Antibody substitutions against a Streptomyces ribosome hibernation promoting factor

An arginine-rich surface poses a mixed chemical problem. Each arginine ends in a positive, strongly hydrated group that is costly to bury, yet its flat face and hydrocarbon stem also offer surface for packing. The site considered here, on the ribosome hibernation promoting factor of Streptomyces, is such a surface: a basic helix, the tail that follows it, and a neighboring strand and loop.

Target sequence: MDYTLDGENVEITDALRAWVGEKLDTLNAGLATDTLSAQVTLKAEGSEHHALGILWVDGVELSAVPAVGPDVHVAVNRLVDKLSAQLRRHTQRMYGRPK

Starting antibody Fv: VH: EVQLVESGGGLVQPGGSLRLSCAASGFTFSNHDMNWVRQAPGKGLEWVGEILVKLYKYTTHYAESVKGRFTISRDDSKNSLYLQMNSLKTEDTAVYYCARTAFDYKTKTEGEGGMDPWGQGTTVTVSS VL: DIVMTQTPLSLSVTPGQPASISCKSSQSLEDEYGIDLLNWVLQKPGQSPQRLIYEASKRASGVPDRFSGSGSGTDFTLKISRVEAEDVGVYYCMQDKSLPTFGQGTKLEIK

This is the structural model for those sequences.
């Protein structure tokens, strides 16, 4: 899926970008939607790592989702879990309802 | 304590109109879709309709039996849900419940499904 | 609309004995994530409905573990391992995969 990844006090290495992309790609598994894209911002703040994600589904911008963890990988894993729940609810509301 | 309290029920003649209210407390009302569900005397539960959150532009959906006659609205600043019932029929006689869709769009807590909580209901009687 | 069919519509159970209620849907209730969007609701005499089970098998907070939900797709079951006097009421299955619809209800009585 298409996504942007930015860092504040976090170095976005090629390895990190590839790993984040792999995690975000799990959101698209089994979906029948036409478009899914994301914006992810990572921030190191003291001993905490923050991840903020915004999904677009068929042109609809969903609410921004924050996650936090003791390192960037934990923060991103938690973010992806929350984005998955958000996307599931959106799909239920949009494709399980008549227009 | 999470609570929903319906009001506005009463006796009305066929063809009449009535407006029900549902007051919400103990949770962030604007984060949840809301439902009306009714129960005719001695009968089962029947979903009447829903109103979605602001993210989905407060879109409403209705059961076929009430479409075109009933209108659901909400006022997030007043933590209130409404049901405007027009062109009432005797078959609209029921206890009307408001019910919260359990999913919280803001917190995105895992695994919350269905409707929870339900109000205590308000009785509408349509009789000539 | 998705039609929900419950059996039996009424059941009398001796206290301490198990009870089982079936719910069948006219279409699969499984979403794109493999989650069955089937709920069980209890309405005790003189009370409002209350959530019992969601996502086919997950107990709502405060629901005793003698209640269990199972099944997938179009066939679902609610079981009460040992019926107690406080379990009397009407049990409804409800789907929220699409516009919500309820089963007819199953009245549970103590004999």
């Amino acid at each position: 899926m298409d996504y942007t990844l930015d860092g504040e006090n976090v170095e976005i290495t090629d390895a990190l970008r590839a790993w984040v992309g792999e995690k975000l790609d799990t959101l698209n598994a089994g979906l029948a939607t036409d478009t899914l894209s994301a914006q992810v911002t990572l921030k190191a703040e003291g001993s905490e790592h923050h991840a903020l994600g915004i999904l677009w589904v068929d042109g609809v911008e969903l609410s921004a989702v924050p996650a936090v963890g003791p390192d960037v990988h934990v923060a991103v894993n938690r973010l992806v879990d929350k984005l998955s729940a958000q996307l599931r609810r959106h799909t239920q509301r949009m494709y399980g309802r008549p227009k | 304590e999470v609570q929903l309290v319906e009001s506005g029920g009463g006796l009305v003649q066929p063809g009449g109109s009535l407006r029900l209210s549902c007051a919400a407390s103990g949770f962030t009302f604007s984060n949840h879709d809301m439902n009306w569900v009714r129960q005719a005397p001695g009968k089962g539960l029947e979903w009447v309709g829903e109103i979605l959150v602001k993210l989905y532009k407060y879109t409403t959906h209705y059961a076929e039996s009430v479409k075109g006659r009933f209108t659901i609205s909400r006022d997030d600043s007043k933590n209130s849900l409404y049901l405007q019932m027009n062109s009432l029929k005797t078959e609209d006689t029921a206890v009307y419940y408001c019910a919260r869709t359990a999913f919280d769009y803001k917190t995105k807590t895992e695994g919350e499904g269905g409707m929870d909580p339900w109000g205590q209901g308000t009785t509408v009687t349509v009789s000539s | 609309d998705i039609v929900m069919t419950q059996t039996p519509l009424s059941l009398s159970v001796t206290p301490g004995q198990p009870a089982s209620i079936s719910c069948k849907s006219s279409q699969s209730l499984e979403d794109e994530y493999g989650i069955d969007l089937l709920n069980w609701v209890l309405q005790k005499p003189g009370q409002s409905p209350q959530r019992l089970i969601y996502e086919a098998s997950k107990r709502a907070s405060g629901v005793p573990d003698r209640f269990s939900g199972s099944g997938s797709g179009t066939d679902f079951t609610l079981k009460i391992s040992r019926v107690e006097a406080e379990d009397v009421g009407v049990y409804y299955c409800m789907q929220d995969k699409s516009l919500p619809t309820f089963g007819q209800g199953t009245k549970l009585e103590i004999k």

All structures here are predictions, and every outcome is calculated from their interfaces rather than measured. Numbering is sequential along each chain. Antibody residues are marked heavy-chain or light-chain, and unmarked numbered residues belong to the target. Each step is compared with the parent sequence, meaning the best design up to that point.

1. Methionine in place of light-chain Tyr33 is paired with tyrosine in place of light-chain Lys97. The original tyrosine, in CDR-L1, lies against target Arg88, while the lysine, in CDR-L3, only grazes Gln92, Gly96 and Arg97. The pair is computed to be neutral, and the parent sequence stays. Methionine still covers Arg88 and the new tyrosine remains peripheral, which suggests tolerance at both positions.

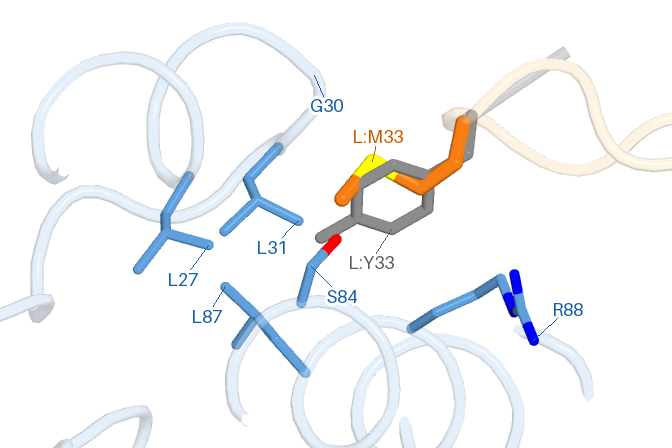
Methionine (orange) in place of light-chain Tyr33 (gray), with target residues including Leu87 and Arg88 in blue. In every panel, a dashed line is a polar contact in that particular model; the text follows the consensus of the predictions, so the two can differ.

2. Tyrosine goes in place of heavy-chain Asp33 in CDR-H1, and phenylalanine in place of heavy-chain Leu52 in CDR-H2. Both original residues meet Arg93, the aspartate by a salt bridge and the leucine by packing. The result is computed to be unfavorable. No reliable pose emerges, so lost charge pairing and crowding are only possible explanations.

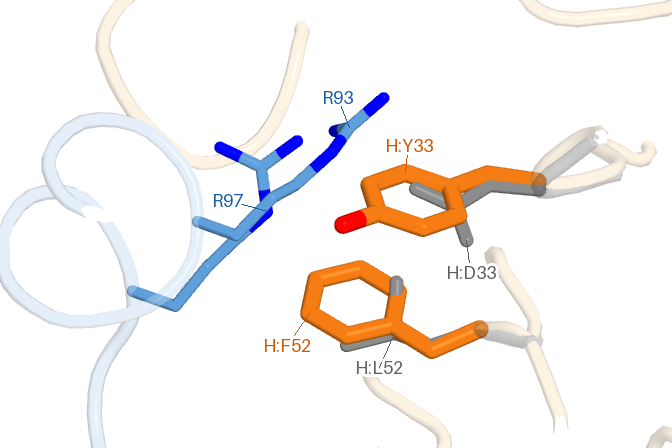
Tyrosine and phenylalanine in place of heavy-chain Asp33 and heavy-chain Leu52, overlaid on the parent pose near target Arg93 and Arg97.

3. This step puts proline in place of heavy-chain Lys108 in CDR-H3 and leucine in place of light-chain Glu32 in CDR-L1. The lysine rests on Val65 and Gln86; the glutamate hardly reaches Gly30 and Thr91. The combination is computed to be favorable and becomes the parent sequence. Proline keeps the lysine's partners and adds Lys82, while leucine settles against Thr91 and Tyr95. Better nonpolar packing and less positive charge near a basic helix may both help, but neither substitution can be credited alone.

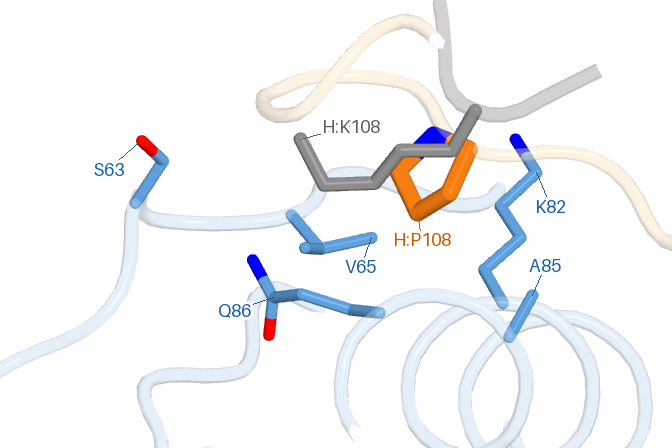
Proline in place of heavy-chain Lys108, near target Val65, Lys82 and Gln86.

4. Threonine in place of heavy-chain Tyr56 accompanies leucine in place of light-chain Lys97. The CDR-H2 tyrosine hydrogen-bonds to His90 and packs against His90 and Arg93, whereas the lysine merely brushes Gly96 and Arg97. This variant is computed to be strongly unfavorable. Threonine holds no lasting contact, and leucine stays marginal. Loss of the ring is the likelier cause, although the two changes are not separated.

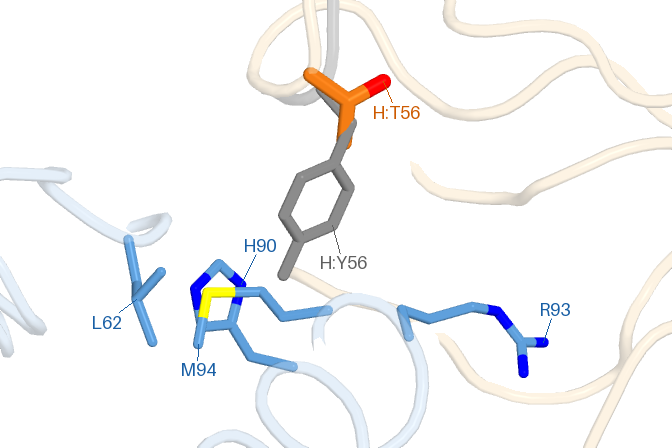
Threonine in place of heavy-chain Tyr56, with target His90, Arg93 and Met94.

5. Aspartate goes in place of heavy-chain Thr107, a CDR-H3 residue lying against Pro66. Computed to be favorable, the substitution is carried forward. The aspartate forms a salt bridge with Lys82, and heavy-chain Tyr56 gains packing against Met94. The contacts do not establish that the bridge is responsible, since removing a beta-branched residue may itself suit the loop.

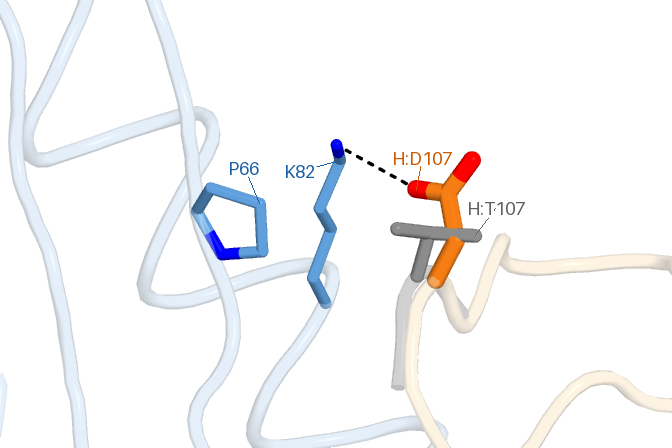
Aspartate in place of heavy-chain Thr107, with target Pro66 and Lys82.

6. Next comes tryptophan in place of heavy-chain Asp33, the salt-bridge partner of Arg93. The change is computed to be unfavorable by a large margin. The indole lies against Arg93, Met94 and Arg97, but the bridge is gone and heavy-chain Leu52 loses its contact with Arg93. Added surface apparently cannot repay the loss of a compact counter-charge.

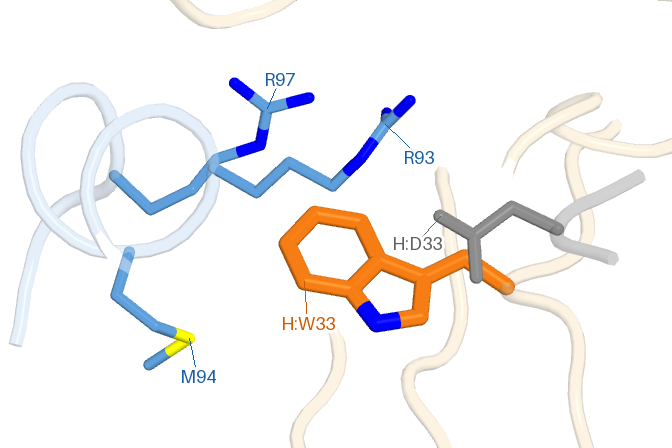
Tryptophan in place of heavy-chain Asp33, near target Arg93, Met94 and Arg97.

7. Aspartate in place of heavy-chain Thr101 is combined with valine in place of light-chain Leu37. The CDR-H3 threonine skims Arg89 and Arg93, and the CDR-L1 leucine packs against Gln92. Together they are computed to be favorable, and both enter the parent sequence. Aspartate bridges both arginines, light-chain Asp96 gains a salt bridge to Arg93, and valine largely withdraws from Gln92. Charge pairing is the plausible source of the gain, though neither substitution is tested alone.

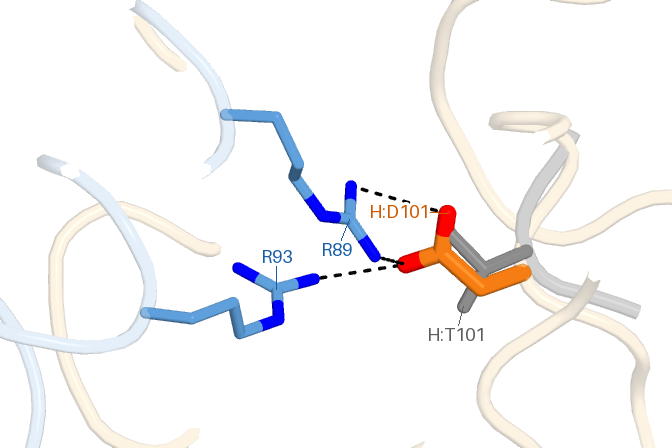
Aspartate in place of heavy-chain Thr101, with target Arg89 and Arg93.

8. Phenylalanine in place of light-chain Tyr33 removes the hydroxyl from a ring that contacts Arg88 and Thr91. The effect is computed to be neutral, so tyrosine stays. Phenylalanine lies against Ala29, Leu87 and Arg88. As with methionine, covering Arg88 seems sufficient without a hydroxyl.

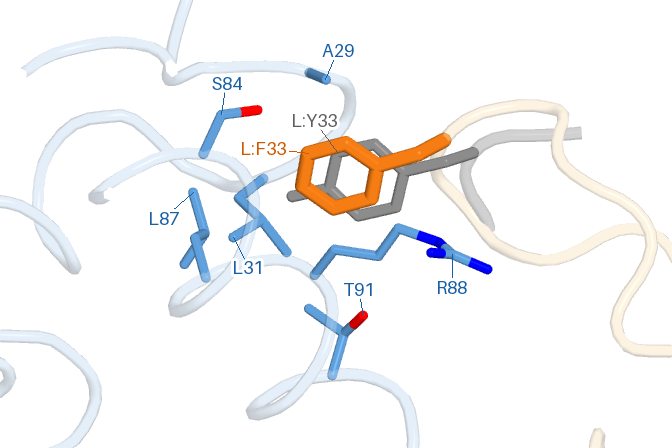
Phenylalanine in place of light-chain Tyr33, near target Ala29, Leu87, Arg88 and Thr91.

9. Within CDR-H3, valine goes in place of heavy-chain Asp101 and alanine in place of heavy-chain Phe103. The aspartate pairs with Arg89 and Arg93, and the ring covers Ala85 and Arg89. The outcome is computed to be unfavorable. Valine scarcely reaches Arg93, alanine retains only Arg89, and heavy-chain Asp33 loses its own bridge to Arg89. Lost charge, reduced packing or both could account for the cost.

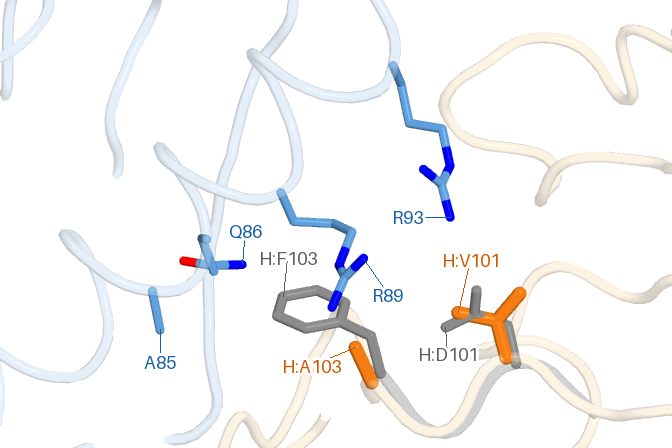
Valine and alanine in place of heavy-chain Asp101 and heavy-chain Phe103, with target Ala85, Arg89 and Arg93.

10. Isoleucine is tried in place of heavy-chain Tyr56, which now packs against Val60, His90 and Met94 and hydrogen-bonds to His90. It is computed to be unfavorable. Isoleucine makes only glancing contact with His90, Arg93 and Met94. Hydrophobic character alone appears insufficient without tyrosine's reach and polar tip.

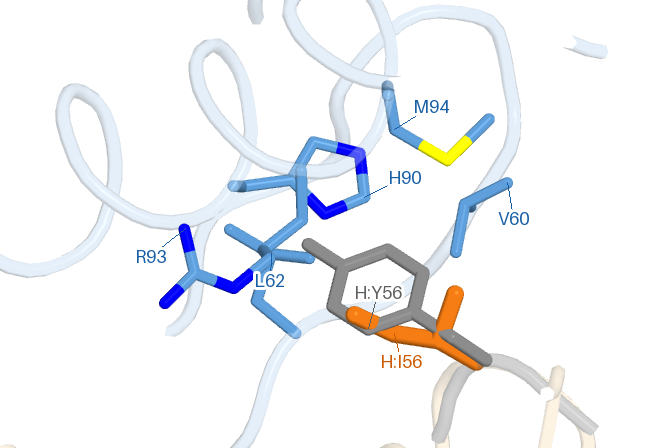
Isoleucine in place of heavy-chain Tyr56, near target Val60, His90 and Met94.

11. Lysine goes in place of light-chain Ile35, a CDR-L1 residue resting on Arg88. The substitution is computed to make little difference and is not kept. Lysine also packs against Arg88 despite their like charges, perhaps using its hydrocarbon stem while the amino group stays hydrated.

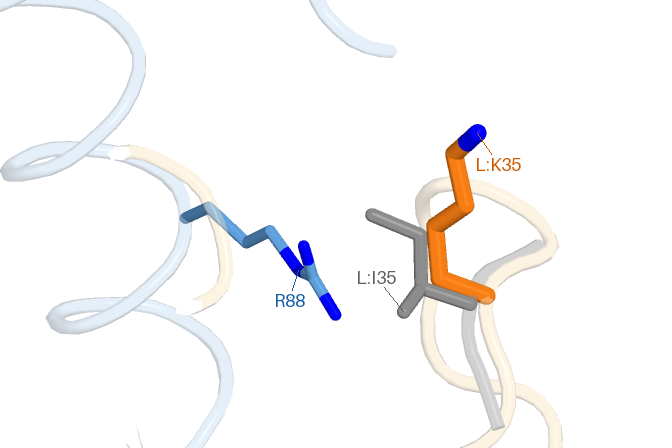
Lysine in place of light-chain Ile35, beside target Arg88.

12. Leucine in place of heavy-chain Lys106 comes with isoleucine in place of light-chain Asp31. The CDR-H3 lysine hydrogen-bonds to Ser63 and, backbone to backbone, to Val65. The CDR-L1 aspartate forms a salt bridge with Arg88 and a hydrogen bond with Gln92. Overall the exchange is computed to be neutral, leaving the parent sequence unchanged. Leucine keeps the backbone bond and meets Ala64, while isoleucine lies against Arg88 and Gln92. New packing may offset the lost polar contacts, or one substitution may mask the other.

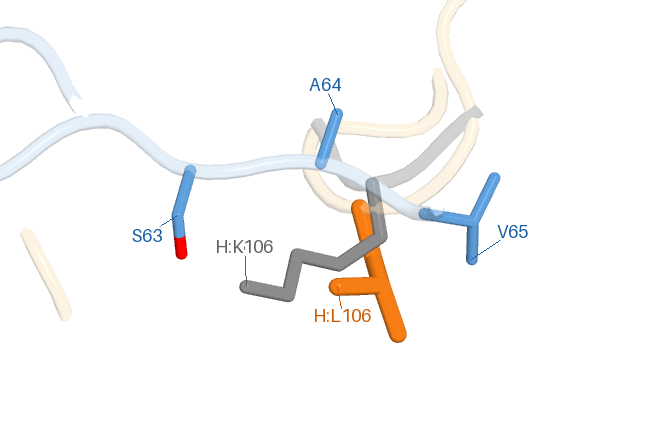
Leucine in place of heavy-chain Lys106, with target Ser63, Ala64 and Val65.

13. Glutamine goes in place of both heavy-chain Glu50 in CDR-H2 and light-chain Asp96 in CDR-L3. Each acid forms a salt bridge with Arg97, and the aspartate also pairs with Arg93. The double substitution is computed to be unfavorable. Neither glutamine keeps a stable target contact, and light-chain Ser98 loses its backbone hydrogen bond to Arg97. Neutral amides seem unable to hold the target's tail as the acids do.

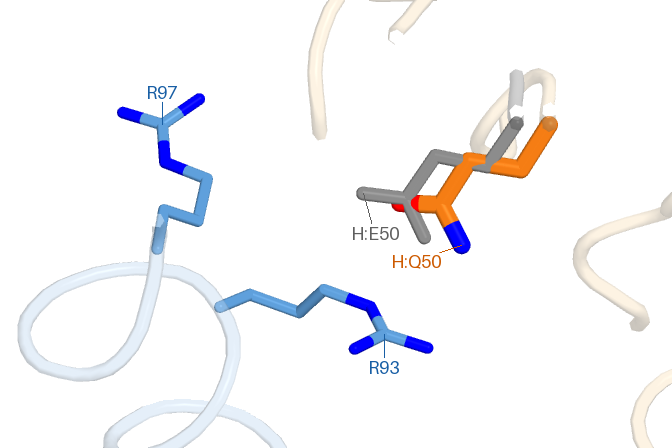
Glutamine in place of heavy-chain Glu50, with target Arg93 and Arg97.

14. Serine is put in place of heavy-chain Asp107, which touches Val65 and pairs with Lys82. This is computed to be neutral, and aspartate is retained. Serine loses the salt bridge and only brushes Val65. The bridge therefore looks dispensable in this background, and the gain in step 5 may owe something to removing threonine.

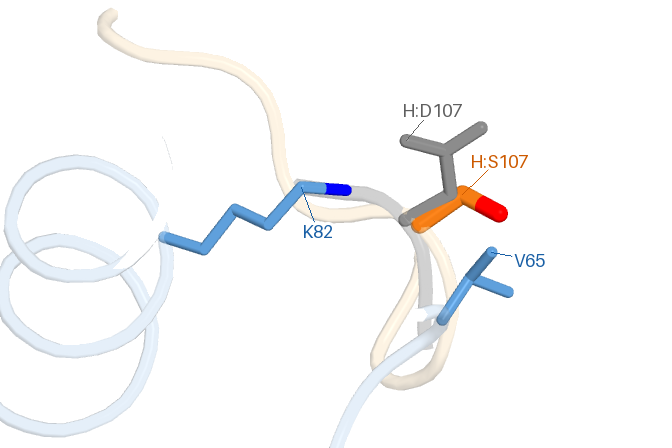
Serine in place of heavy-chain Asp107, near target Val65 and Lys82.

15. Glutamine in place of heavy-chain Glu50 is now paired with threonine in place of light-chain Asp31. The glutamate bridges to Arg97, while the aspartate engages Arg88 and Gln92. These changes are computed to be unfavorable. Glutamine offers Arg97 a hydrogen bond instead of a salt bridge, and threonine hardly meets Arg88. Read alongside steps 12 and 13, this points toward the glutamate's charge as the greater loss, without isolating it.

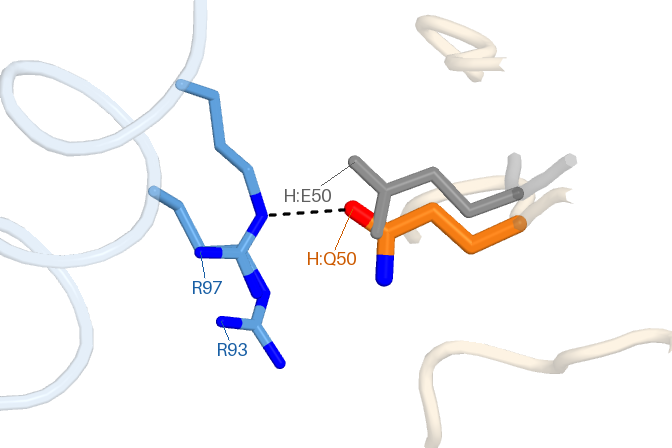
Glutamine in place of heavy-chain Glu50, shown near target Arg93 and Arg97.

16. Glutamate goes in place of heavy-chain Asp107 and threonine in place of light-chain Ser98. The aspartate contacts Val65 and Lys82, and the CDR-L3 serine bonds to Arg97 through its own backbone. Computed to be neutral, the pair is not adopted. Glutamate stays against Val65 without bridging to Lys82, again suggesting that the bridge is optional. Threonine preserves the backbone bond, which need not depend on the side chain.

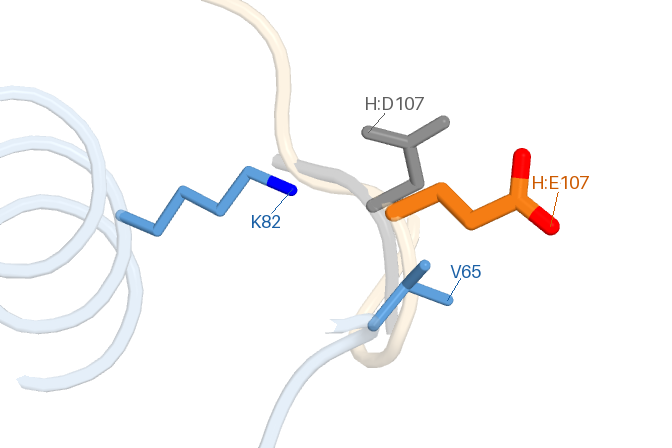
Glutamate in place of heavy-chain Asp107, with target Val65 and Lys82.

17. Tyrosine in place of heavy-chain Asp33 is now the sole substitution. In this parent sequence the aspartate pairs with both Arg89 and Arg93. The replacement is computed to be unfavorable. Tyrosine leans on Arg93 and heavy-chain Glu50 picks up a bridge to that arginine, but heavy-chain His61, in the framework, loses contact with Pro98. As with tryptophan, a ring seems a poor exchange for a small acid here.

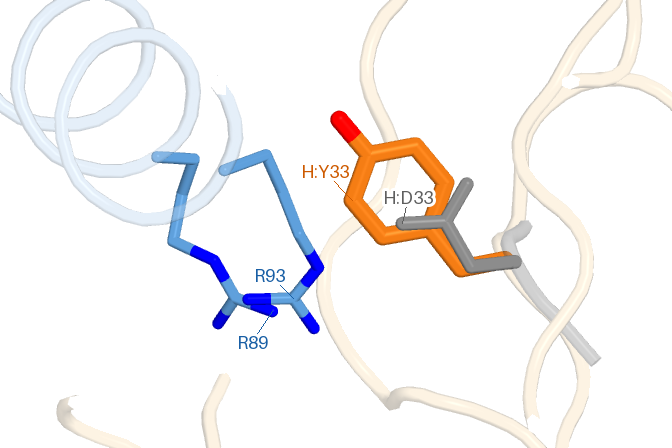
Tyrosine in place of heavy-chain Asp33, beside target Arg89 and Arg93.

18. Asparagine goes in place of heavy-chain Tyr56, which spans Val60, His90 and Met94 and hydrogen-bonds to the histidine. This step is computed to be unfavorable. Asparagine only grazes His90 and Met94. Since threonine, isoleucine and asparagine differ in polarity yet all lose contact, the position probably needs the length and broad face of a ring.

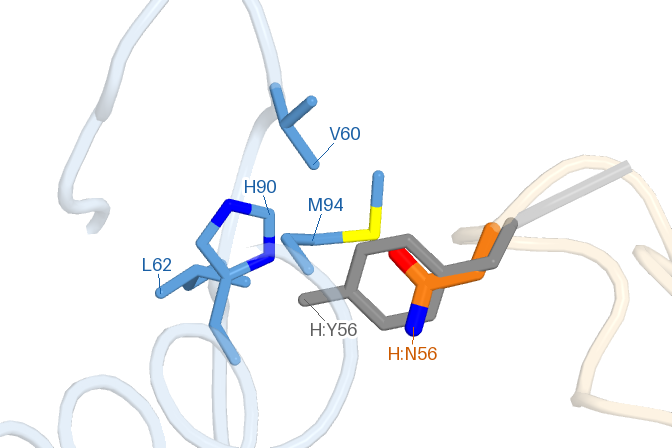
Asparagine in place of heavy-chain Tyr56, with target Val60, His90 and Met94.

The best design overall is the parent sequence established in step 7. Its heavy chain carries aspartate in place of Thr101, aspartate in place of Thr107 and proline in place of Lys108. Its light chain carries leucine in place of Glu32 and valine in place of Leu37. It is computed to be far more favorable than the start, and its interface is predicted with confidence.

Final sequence: VH: EVQLVESGGGLVQPGGSLRLSCAASGFTFSNHDMNWVRQAPGKGLEWVGEILVKLYKYTTHYAESVKGRFTISRDDSKNSLYLQMNSLKTEDTAVYYCARDAFDYKDPTEGEGGMDPWGQGTTVTVSS VL: DIVMTQTPLSLSVTPGQPASISCKSSQSLEDLYGIDVLNWVLQKPGQSPQRLIYEASKRASGVPDRFSGSGSGTDFTLKISRVEAEDVGVYYCMQDKSLPTFGQGTKLEIK

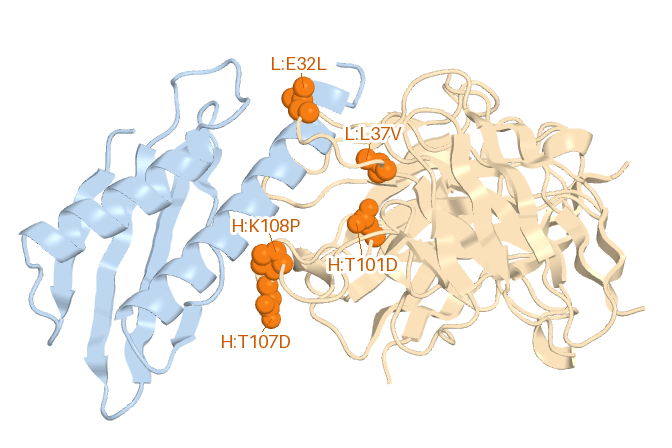
The final complex, with the target pale blue, the antibody pale orange and side chains that differ from the start as orange spheres.

Against this target, the predictions chiefly favor carboxylates facing Arg89, Arg93 and Arg97. Heavy-chain Asp33 and heavy-chain Asp101 share Arg89 and Arg93, heavy-chain Glu50 meets Arg97, and light-chain Asp96 links Arg93 with Arg97. The evidence is most direct for heavy-chain Asp33, because the others change only alongside a second substitution.

Around these charges, the predictions favor heavy-chain Tyr56 reaching Val60, His90 and Met94. Heavy-chain Pro108 and light-chain Leu32 are supported as a pair, packing at separate points along the helix, while heavy-chain Phe103 and heavy-chain Tyr105 cover Arg89 in the model. There appears to be more freedom around Arg88, where light-chain positions 33 and 35 accept other side chains that preserve packing, and at heavy-chain position 107, where serine or glutamate serves about as well as aspartate. To preserve predicted affinity, avoid bulky aromatics at heavy-chain position 33, shorter side chains at heavy-chain position 56, and neutral replacements for the acids around Arg89, Arg93 and Arg97.